The surface that the binder covered on its target, a DUF1232 domain-containing protein, was built from helices and neighbouring loops, with hydrophobic side chains lying among charged ones.

Target sequence: MAEIKKFVHHGASQVNQRILEGIHKNLPMLKIEFARIDAPKFPHLVEQLEFLADVIEDFMEGADKDVPLGAVAEAAFALAYVHKQTDLIPDSIPGMGYADDSSVVRCVLMENERILKEYAIRHDLEWDNVTVKP

Starting binder, a 66-residue minibinder: GPSSPSEKKEEGKLLLKFFQAVLKMATEEAERYQKSDKLSKKEKKQKKKYYEEEKALILKQIKKLQ

This is the structural model for those sequences.
Amino acid sequence: MAEIKKFVHHGASQVNQRILEGIHKNLPMLKIEFARIDAPKFPHLVEQLEFLADVIEDFMEGADKDVPLGAVAEAAFALAYVHKQTDLIPDSIPGMGYADDSSVVRCVLMENERILKEYAIRHDLEWDNVTVKP
Amino acid sequence: GPSSPSEKKEEGKLLLKFFQAVLKMATEEAERYQKSDKLSKKEKKQKKKYYEEEKALILKQIKKLQ
């Protein structure tokens, strides 16, 4: 976990306003892409991604004002990592397999657990539906 | 900023350690499924196969980074 945390922190530190705006603009297309993920080994991955996408969307549109920028940057990095086809993600990372995707997404959820649980409460979402399990 | 040779070496170490940690997590997750009281014998065999496939992909990436 410590090495996954370091990887996520490094990636999130490179997320700037331009990158957030690009992700936000592309969220409808990203949600369609993520909904098509077929990962029977990681049955919670799609719902976890959809939750993080909603956090980013609410932050960027002003519907939520309490999630800190650092958590949004980690969420944005997670979406970028799963998508792969961005300048943020090294070309050497393969676009096959989901163990690394699941590890990154779950790291973001665990790292920001208190913040994201409070977000879910503010927006009438069930936190138990966003498991940190693979 | 532009990547120097020193920065590329540090990024490579970070990426290698990341995939090594992903491998460790996948191994531990697979072991937890095998010890589960909530899965049938058939489900345990299916999970074992799925995780071996994922671990093979991770190992291939680790060897490329070494």

All structures and effects on binding described here were predicted by computer, not measured in a laboratory. The binder's first helix lay along target Ile4, Phe7 and Asp100, while its second met the loops carrying target Lys41 and Met96. Each variant was made from the running best, initially the starting design, and mutations always refer to the binder.

The complex with the binder bearing M25Y/E54V was predicted to be far looser than with the running best. Binder Met25 had touched target Met1 and Ile4, while binder Glu54 had paired with target Lys41 and hydrogen-bonded to the backbone of Tyr98 and Ala99. Valine cannot supply those polar bonds, and tyrosine may have been too bulky, but no reliable placement emerged and neither mutation could be singled out.

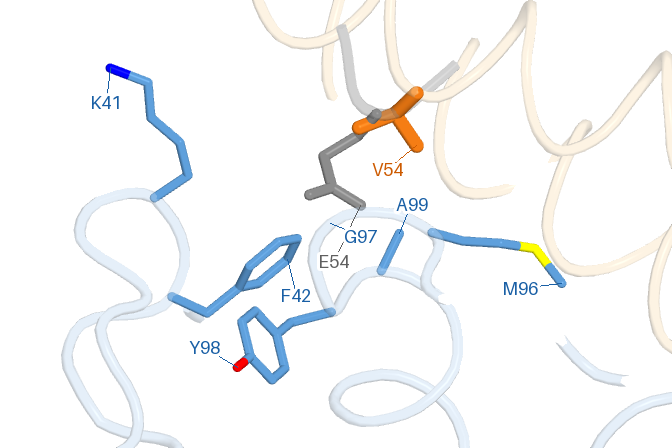
E54V beside target Lys41, Tyr98 and Ala99, with the old side chain gray, the new one orange and target residues blue. In every panel, a dashed line is a polar contact in that particular model; a bond that most other predictions lack is treated as absent in the text.

With F18W/M25F, the running best was expected to remain much the better binder. Phe18, on the binder's first helix, had nestled among target Ile4, Phe7, Tyr81, Asp100 and Val104. Both replacements added bulk, so crowding was plausible, although the variant's position was too uncertain to confirm it.

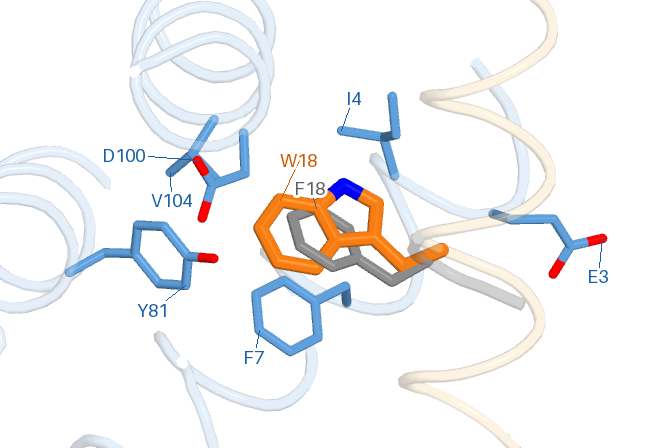
F18W, laid onto the earlier design's pose, among target Ile4, Phe7, Tyr81 and Val104.

The L57W form was predicted to grip the target far less tightly. Binder Leu57, on the second helix, had rested against target Met96. This mutation alone left no dependable binding arrangement, suggesting that tryptophan's large double ring fitted poorly against that loop.

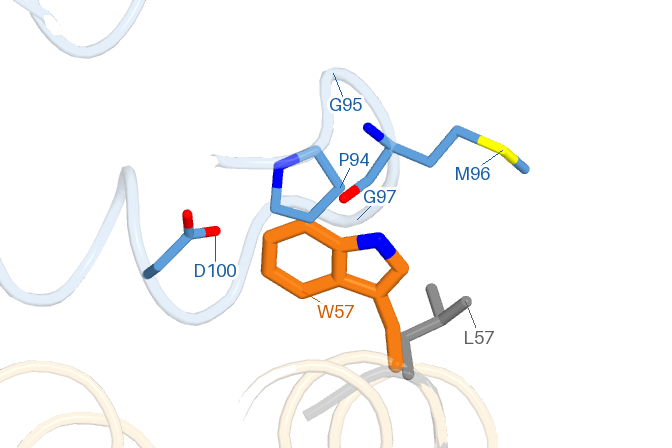
L57W, superimposed on the earlier design's pose, near target Pro94, Met96 and Gly97.

The complex carrying E11F was computed to be looser. Binder Glu11, on the first helix, had only grazed target His10, whereas phenylalanine lay against Phe7, His10 and Pro90. Contacts elsewhere were reshuffled, and binder Glu53 lost its salt bridge to target Lys41. The added packing apparently did not repay such losses.

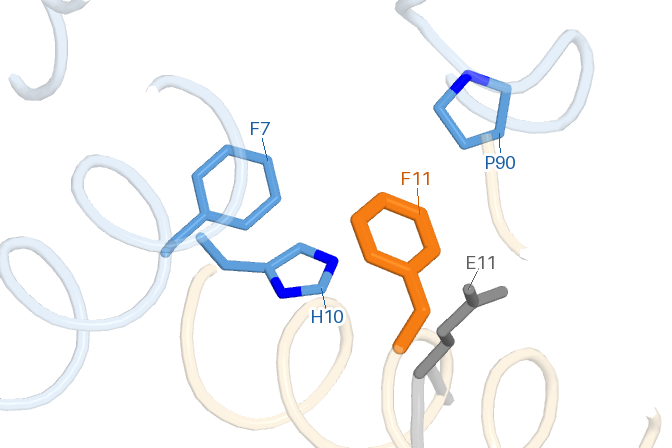
E11F beside target Phe7, His10 and Pro90.

Against F18Y, the running best was predicted to stay far ahead. Tyrosine added only a hydroxyl to binder Phe18, yet the binder could no longer be placed with confidence. Burying a polar group is costly without a well-positioned partner, which may explain the result in this largely hydrophobic pocket.

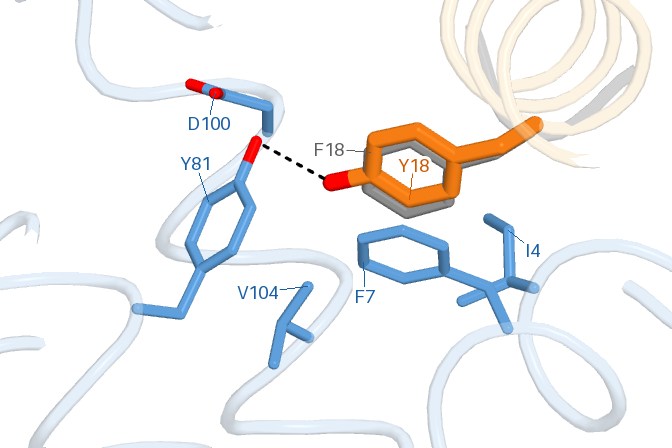
F18Y among target Ile4, Phe7, Tyr81, Asp100 and Val104.

The M25L/L59E form gripped more tightly in the prediction and became the running best. Binder Leu25 kept methionine's contacts with target Met1 and Ile4, while position 59, on the second helix, had no lasting target contact before or after. Leucine may have offered similar packing with less flexibility, or glutamate may have suited an exposed site; their contributions could not be separated.

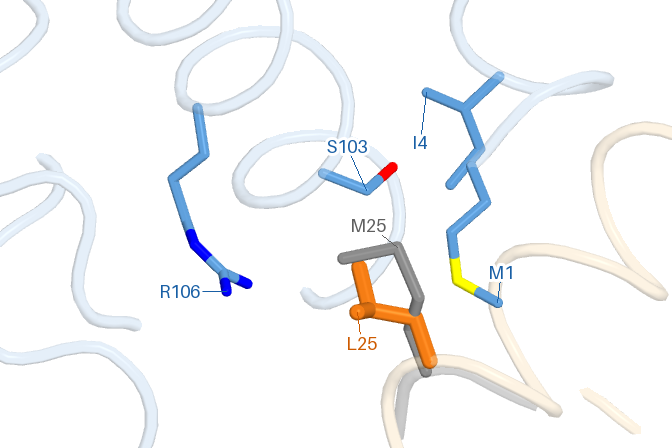
M25L near target Met1, Ile4, Ser103 and Arg106.

The modelled complex with F18I was far looser, with no trustworthy placement of the binder. Isoleucine kept binder position 18 hydrophobic, but its shorter, branched side chain probably could not replace a flat ring against target Phe7 and Tyr81.

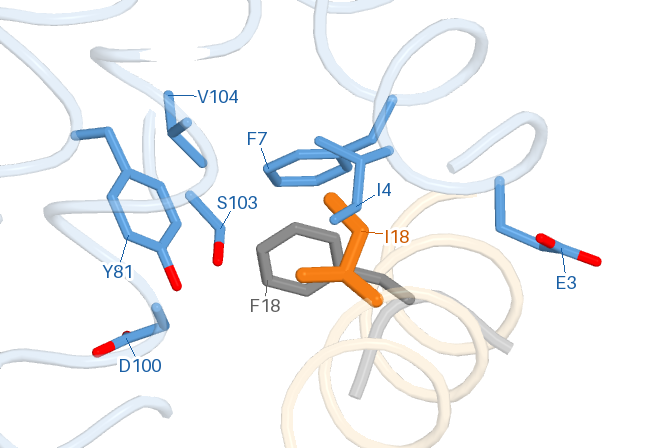
F18I among target Ile4, Phe7, Tyr81 and Val104.

Introducing F18V/E54K was expected to leave the running best much the stronger binder. Valine shrank the binder's pocket residue, and lysine reversed the charge that had paired with target Lys41. An underfilled pocket and charge repulsion were both plausible, though no credible structure emerged to show either.

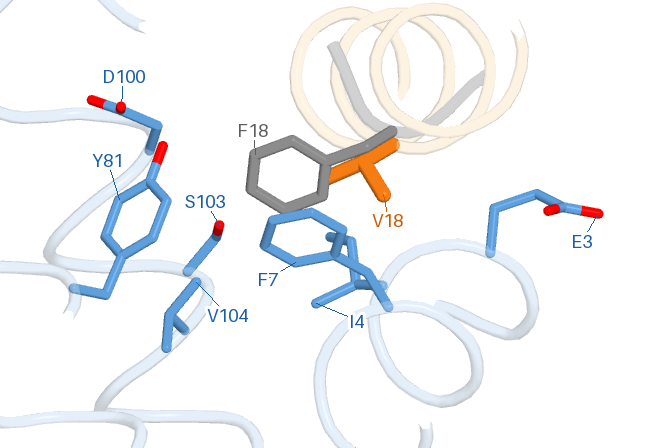
F18V, laid onto the earlier design's pose, near target Phe7, Tyr81 and Val104.

The L25F/Y50F form was predicted to hold the target far less tightly, and its placement was uncertain. Binder Tyr50, on the second helix, had leaned on target Pro40 and Lys41, and the mutation removed only its hydroxyl. An aromatic ring at binder position 25 again accompanied a large loss, hinting at crowding, but again it came with another mutation.

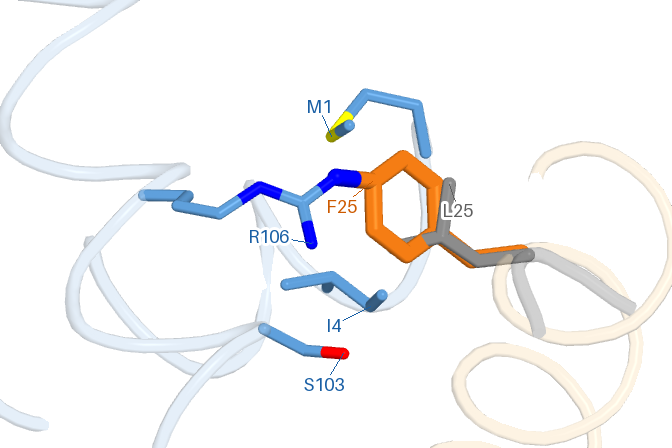
L25F near target Met1, Ile4, Ser103 and Arg106.

The complex bearing L14D/Q61K was computed to be far looser. Binder Leu14 had covered target Phe7 and His10, while binder Gln61 had hydrogen-bonded to the backbone of target Ser92 and touched Pro94. Neither replacement held a steady contact, and the binder shifted, its Leu15 leaving target Ile93. Aspartate, short and charged, was probably a poor partner for an aromatic patch.

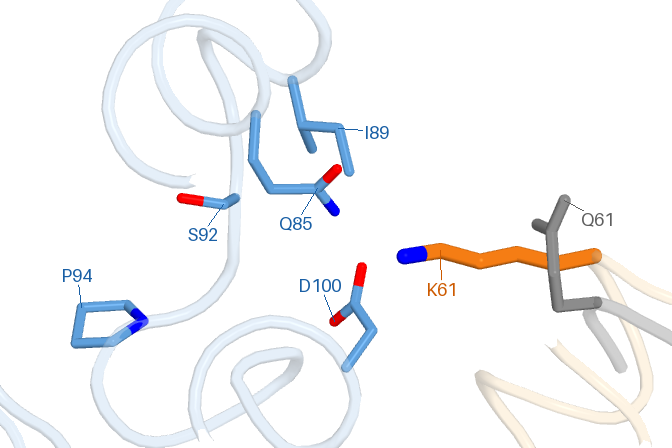
Q61K near target Ile89, Ser92 and Pro94.

With A21T/Y50W, the running best was predicted to remain the better binder. Binder Thr21 reached target Glu3 as well as Ile4, and binder Trp50 kept tyrosine's partners while adding a backbone hydrogen bond with target Lys41. However, binder Leu25, Glu53 and Glu54 lost packing against target Met1, Lys41 and Phe42, respectively. The larger side chains may have nudged their neighbours away.

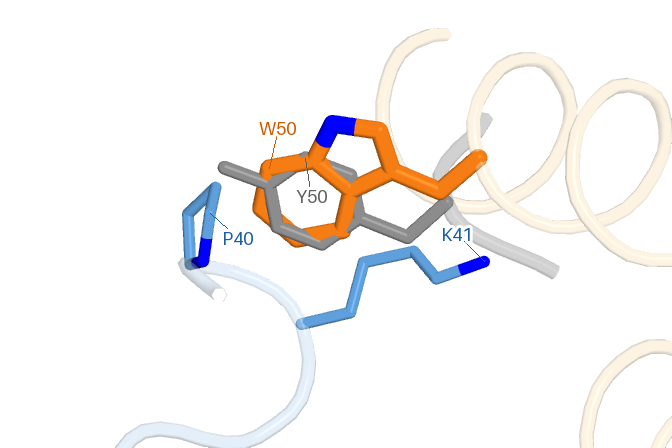
Y50W beside target Pro40 and Lys41.

The L15E/Q61K form had a weaker predicted grip. Binder Leu15 had touched target Phe7, Pro90 and Ile93, but glutamate kept only Phe7, and binder Lys61 again lacked glutamine's loop contacts. Binder Glu11 gained hydrogen bonds to target His10 and Gln14, while binder Glu53 lost its salt bridge. Charge at position 15 probably suited its hydrophobic surroundings poorly, though either mutation could have contributed.

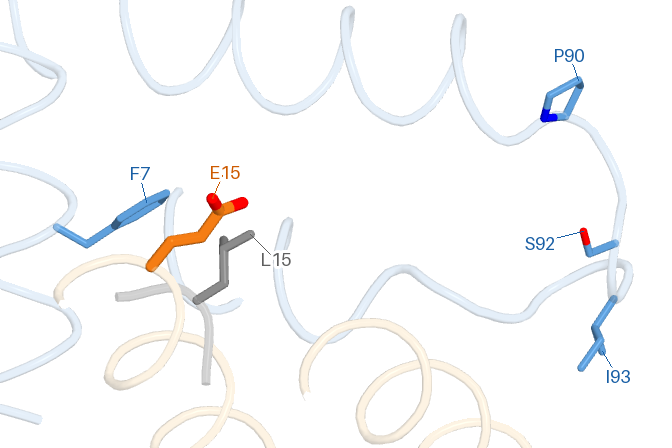
L15E beside target Phe7, Pro90 and Ile93.

The complex formed with R32M was predicted to be tighter, and the mutation was carried forward. Neither arginine nor methionine at this first-helix position made lasting contact with the target. Binder Glu54 regained a hydrogen bond to the backbone of target Tyr98, lost with M25L/L59E, so the benefit may have been indirect.

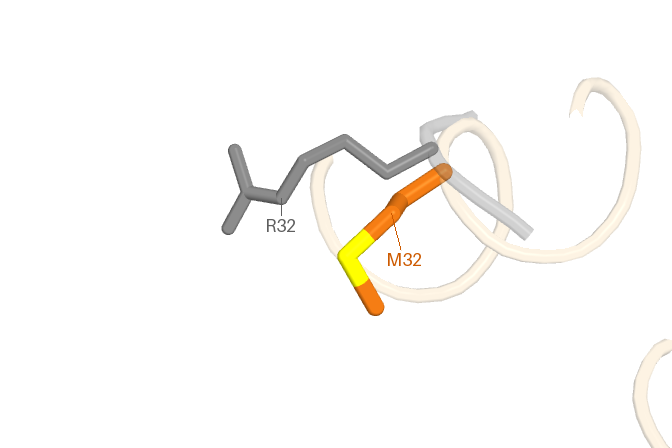
R32M, with no target residue close enough to be drawn.

With S3N/G12R added, the running best was expected to be outperformed as a binder, and both mutations were kept. Binder position 3 lay in a loop and position 12 in the first helix. Neither engaged the target steadily before or after, so the contacts did not explain the gain.

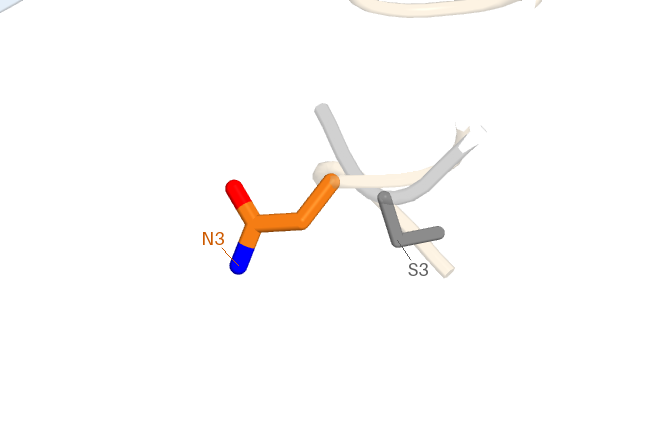
S3N, with no target residue near enough to show.

The L15H/L57F form was modelled as gripping far less tightly. Binder His15 retained target Phe7 but gave up Pro90 and Ile93. Binder Phe57 reached target Gly97 as well as Met96, yet binder Gln61 slipped off target Pro94. Poorer hydrophobic coverage of this loop may have outweighed the ring's extra reach.

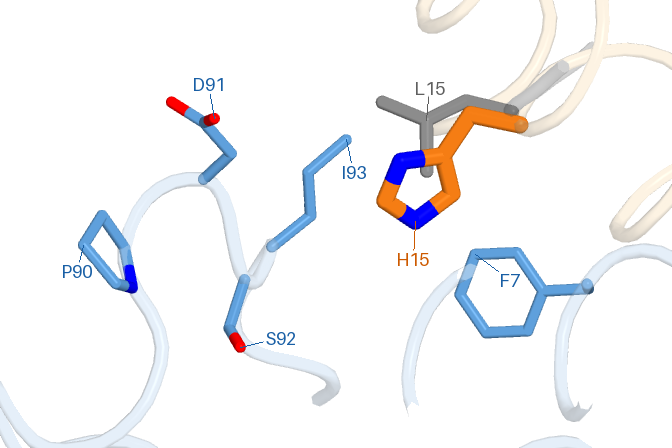
L15H beside target Phe7, Pro90 and Ile93.

The complex with L25R was predicted to be far looser. Binder Leu25 had rested on target Met1, whereas arginine lost that contact and brought its positive charge close to target Arg106. Repulsion, together with the lost packing, was the likely cause.

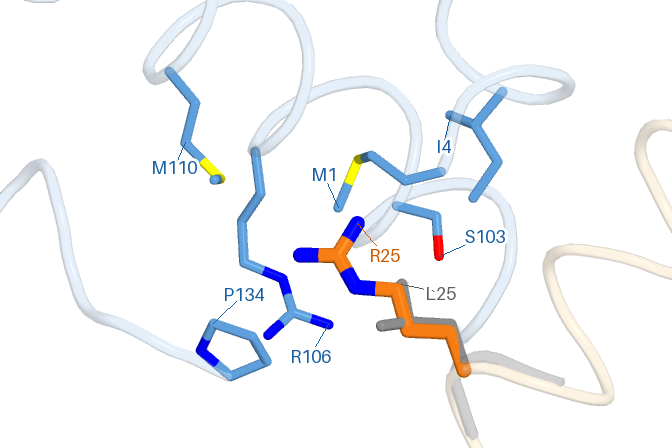
L25R near target Met1, Ile4 and Arg106.

Against F18W/Y50F, the running best was computed to bind far better. The variant found no convincing placement to preserve the contacts of binder Phe18 in its pocket or binder Tyr50 with target Pro40 and Lys41. The sensitivity of position 18 made tryptophan a suspect, but neither mutation was tested alone.

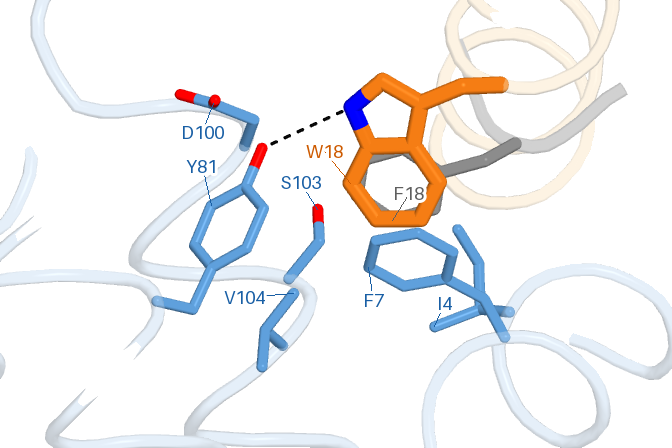
F18W among target Ile4, Phe7, Tyr81 and Val104.

The best design overall carried S3N/G12R/M25L/R32M/L59E and was predicted to bind far better than the start, with a confidently modelled interface.

Its sequence: GPNSPSEKKEERKLLLKFFQAVLKLATEEAEMYQKSDKLSKKEKKQKKKYYEEEKALIEKQIKKLQ

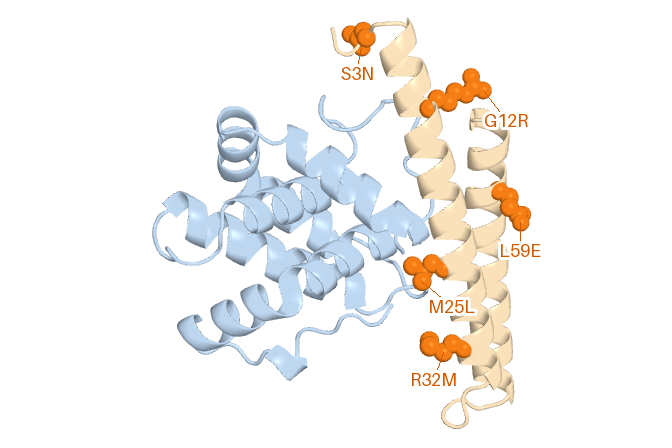
The whole final complex, with the target pale blue, the binder pale orange and side chains that differ from the start as orange spheres.

Above all, the predictions favored phenylalanine at binder position 18, seated among target Ile4, Phe7, Tyr81, Asp100 and Val104; tyrosine or isoleucine alone brought a large loss. Around it they favored compact hydrophobic side chains on the binder: leucines at 14 and 15 over target Phe7, alanine at 21 and leucine at 25. Binder Phe19 and Val22 extended this face, and binder Glu29 paired with target Arg106, though these were never varied.

On the binder's second helix, the favored design kept glutamates at 53 and 54 for target Lys41, tyrosine at 50, leucine at 57, and glutamine at 61 for the backbone of target Ser92. The predictions argued against phenylalanine at binder position 11, arginine at 25 and tryptophan at 57. Less certainly, because the mutations came in pairs, they disfavored rings at 25, polar residues at 14 and 15, and replacing binder Tyr50, Glu54 or Gln61. The predicted gains came from variants that preserved the chemistry of the interface, changing it conservatively or altering positions outside it.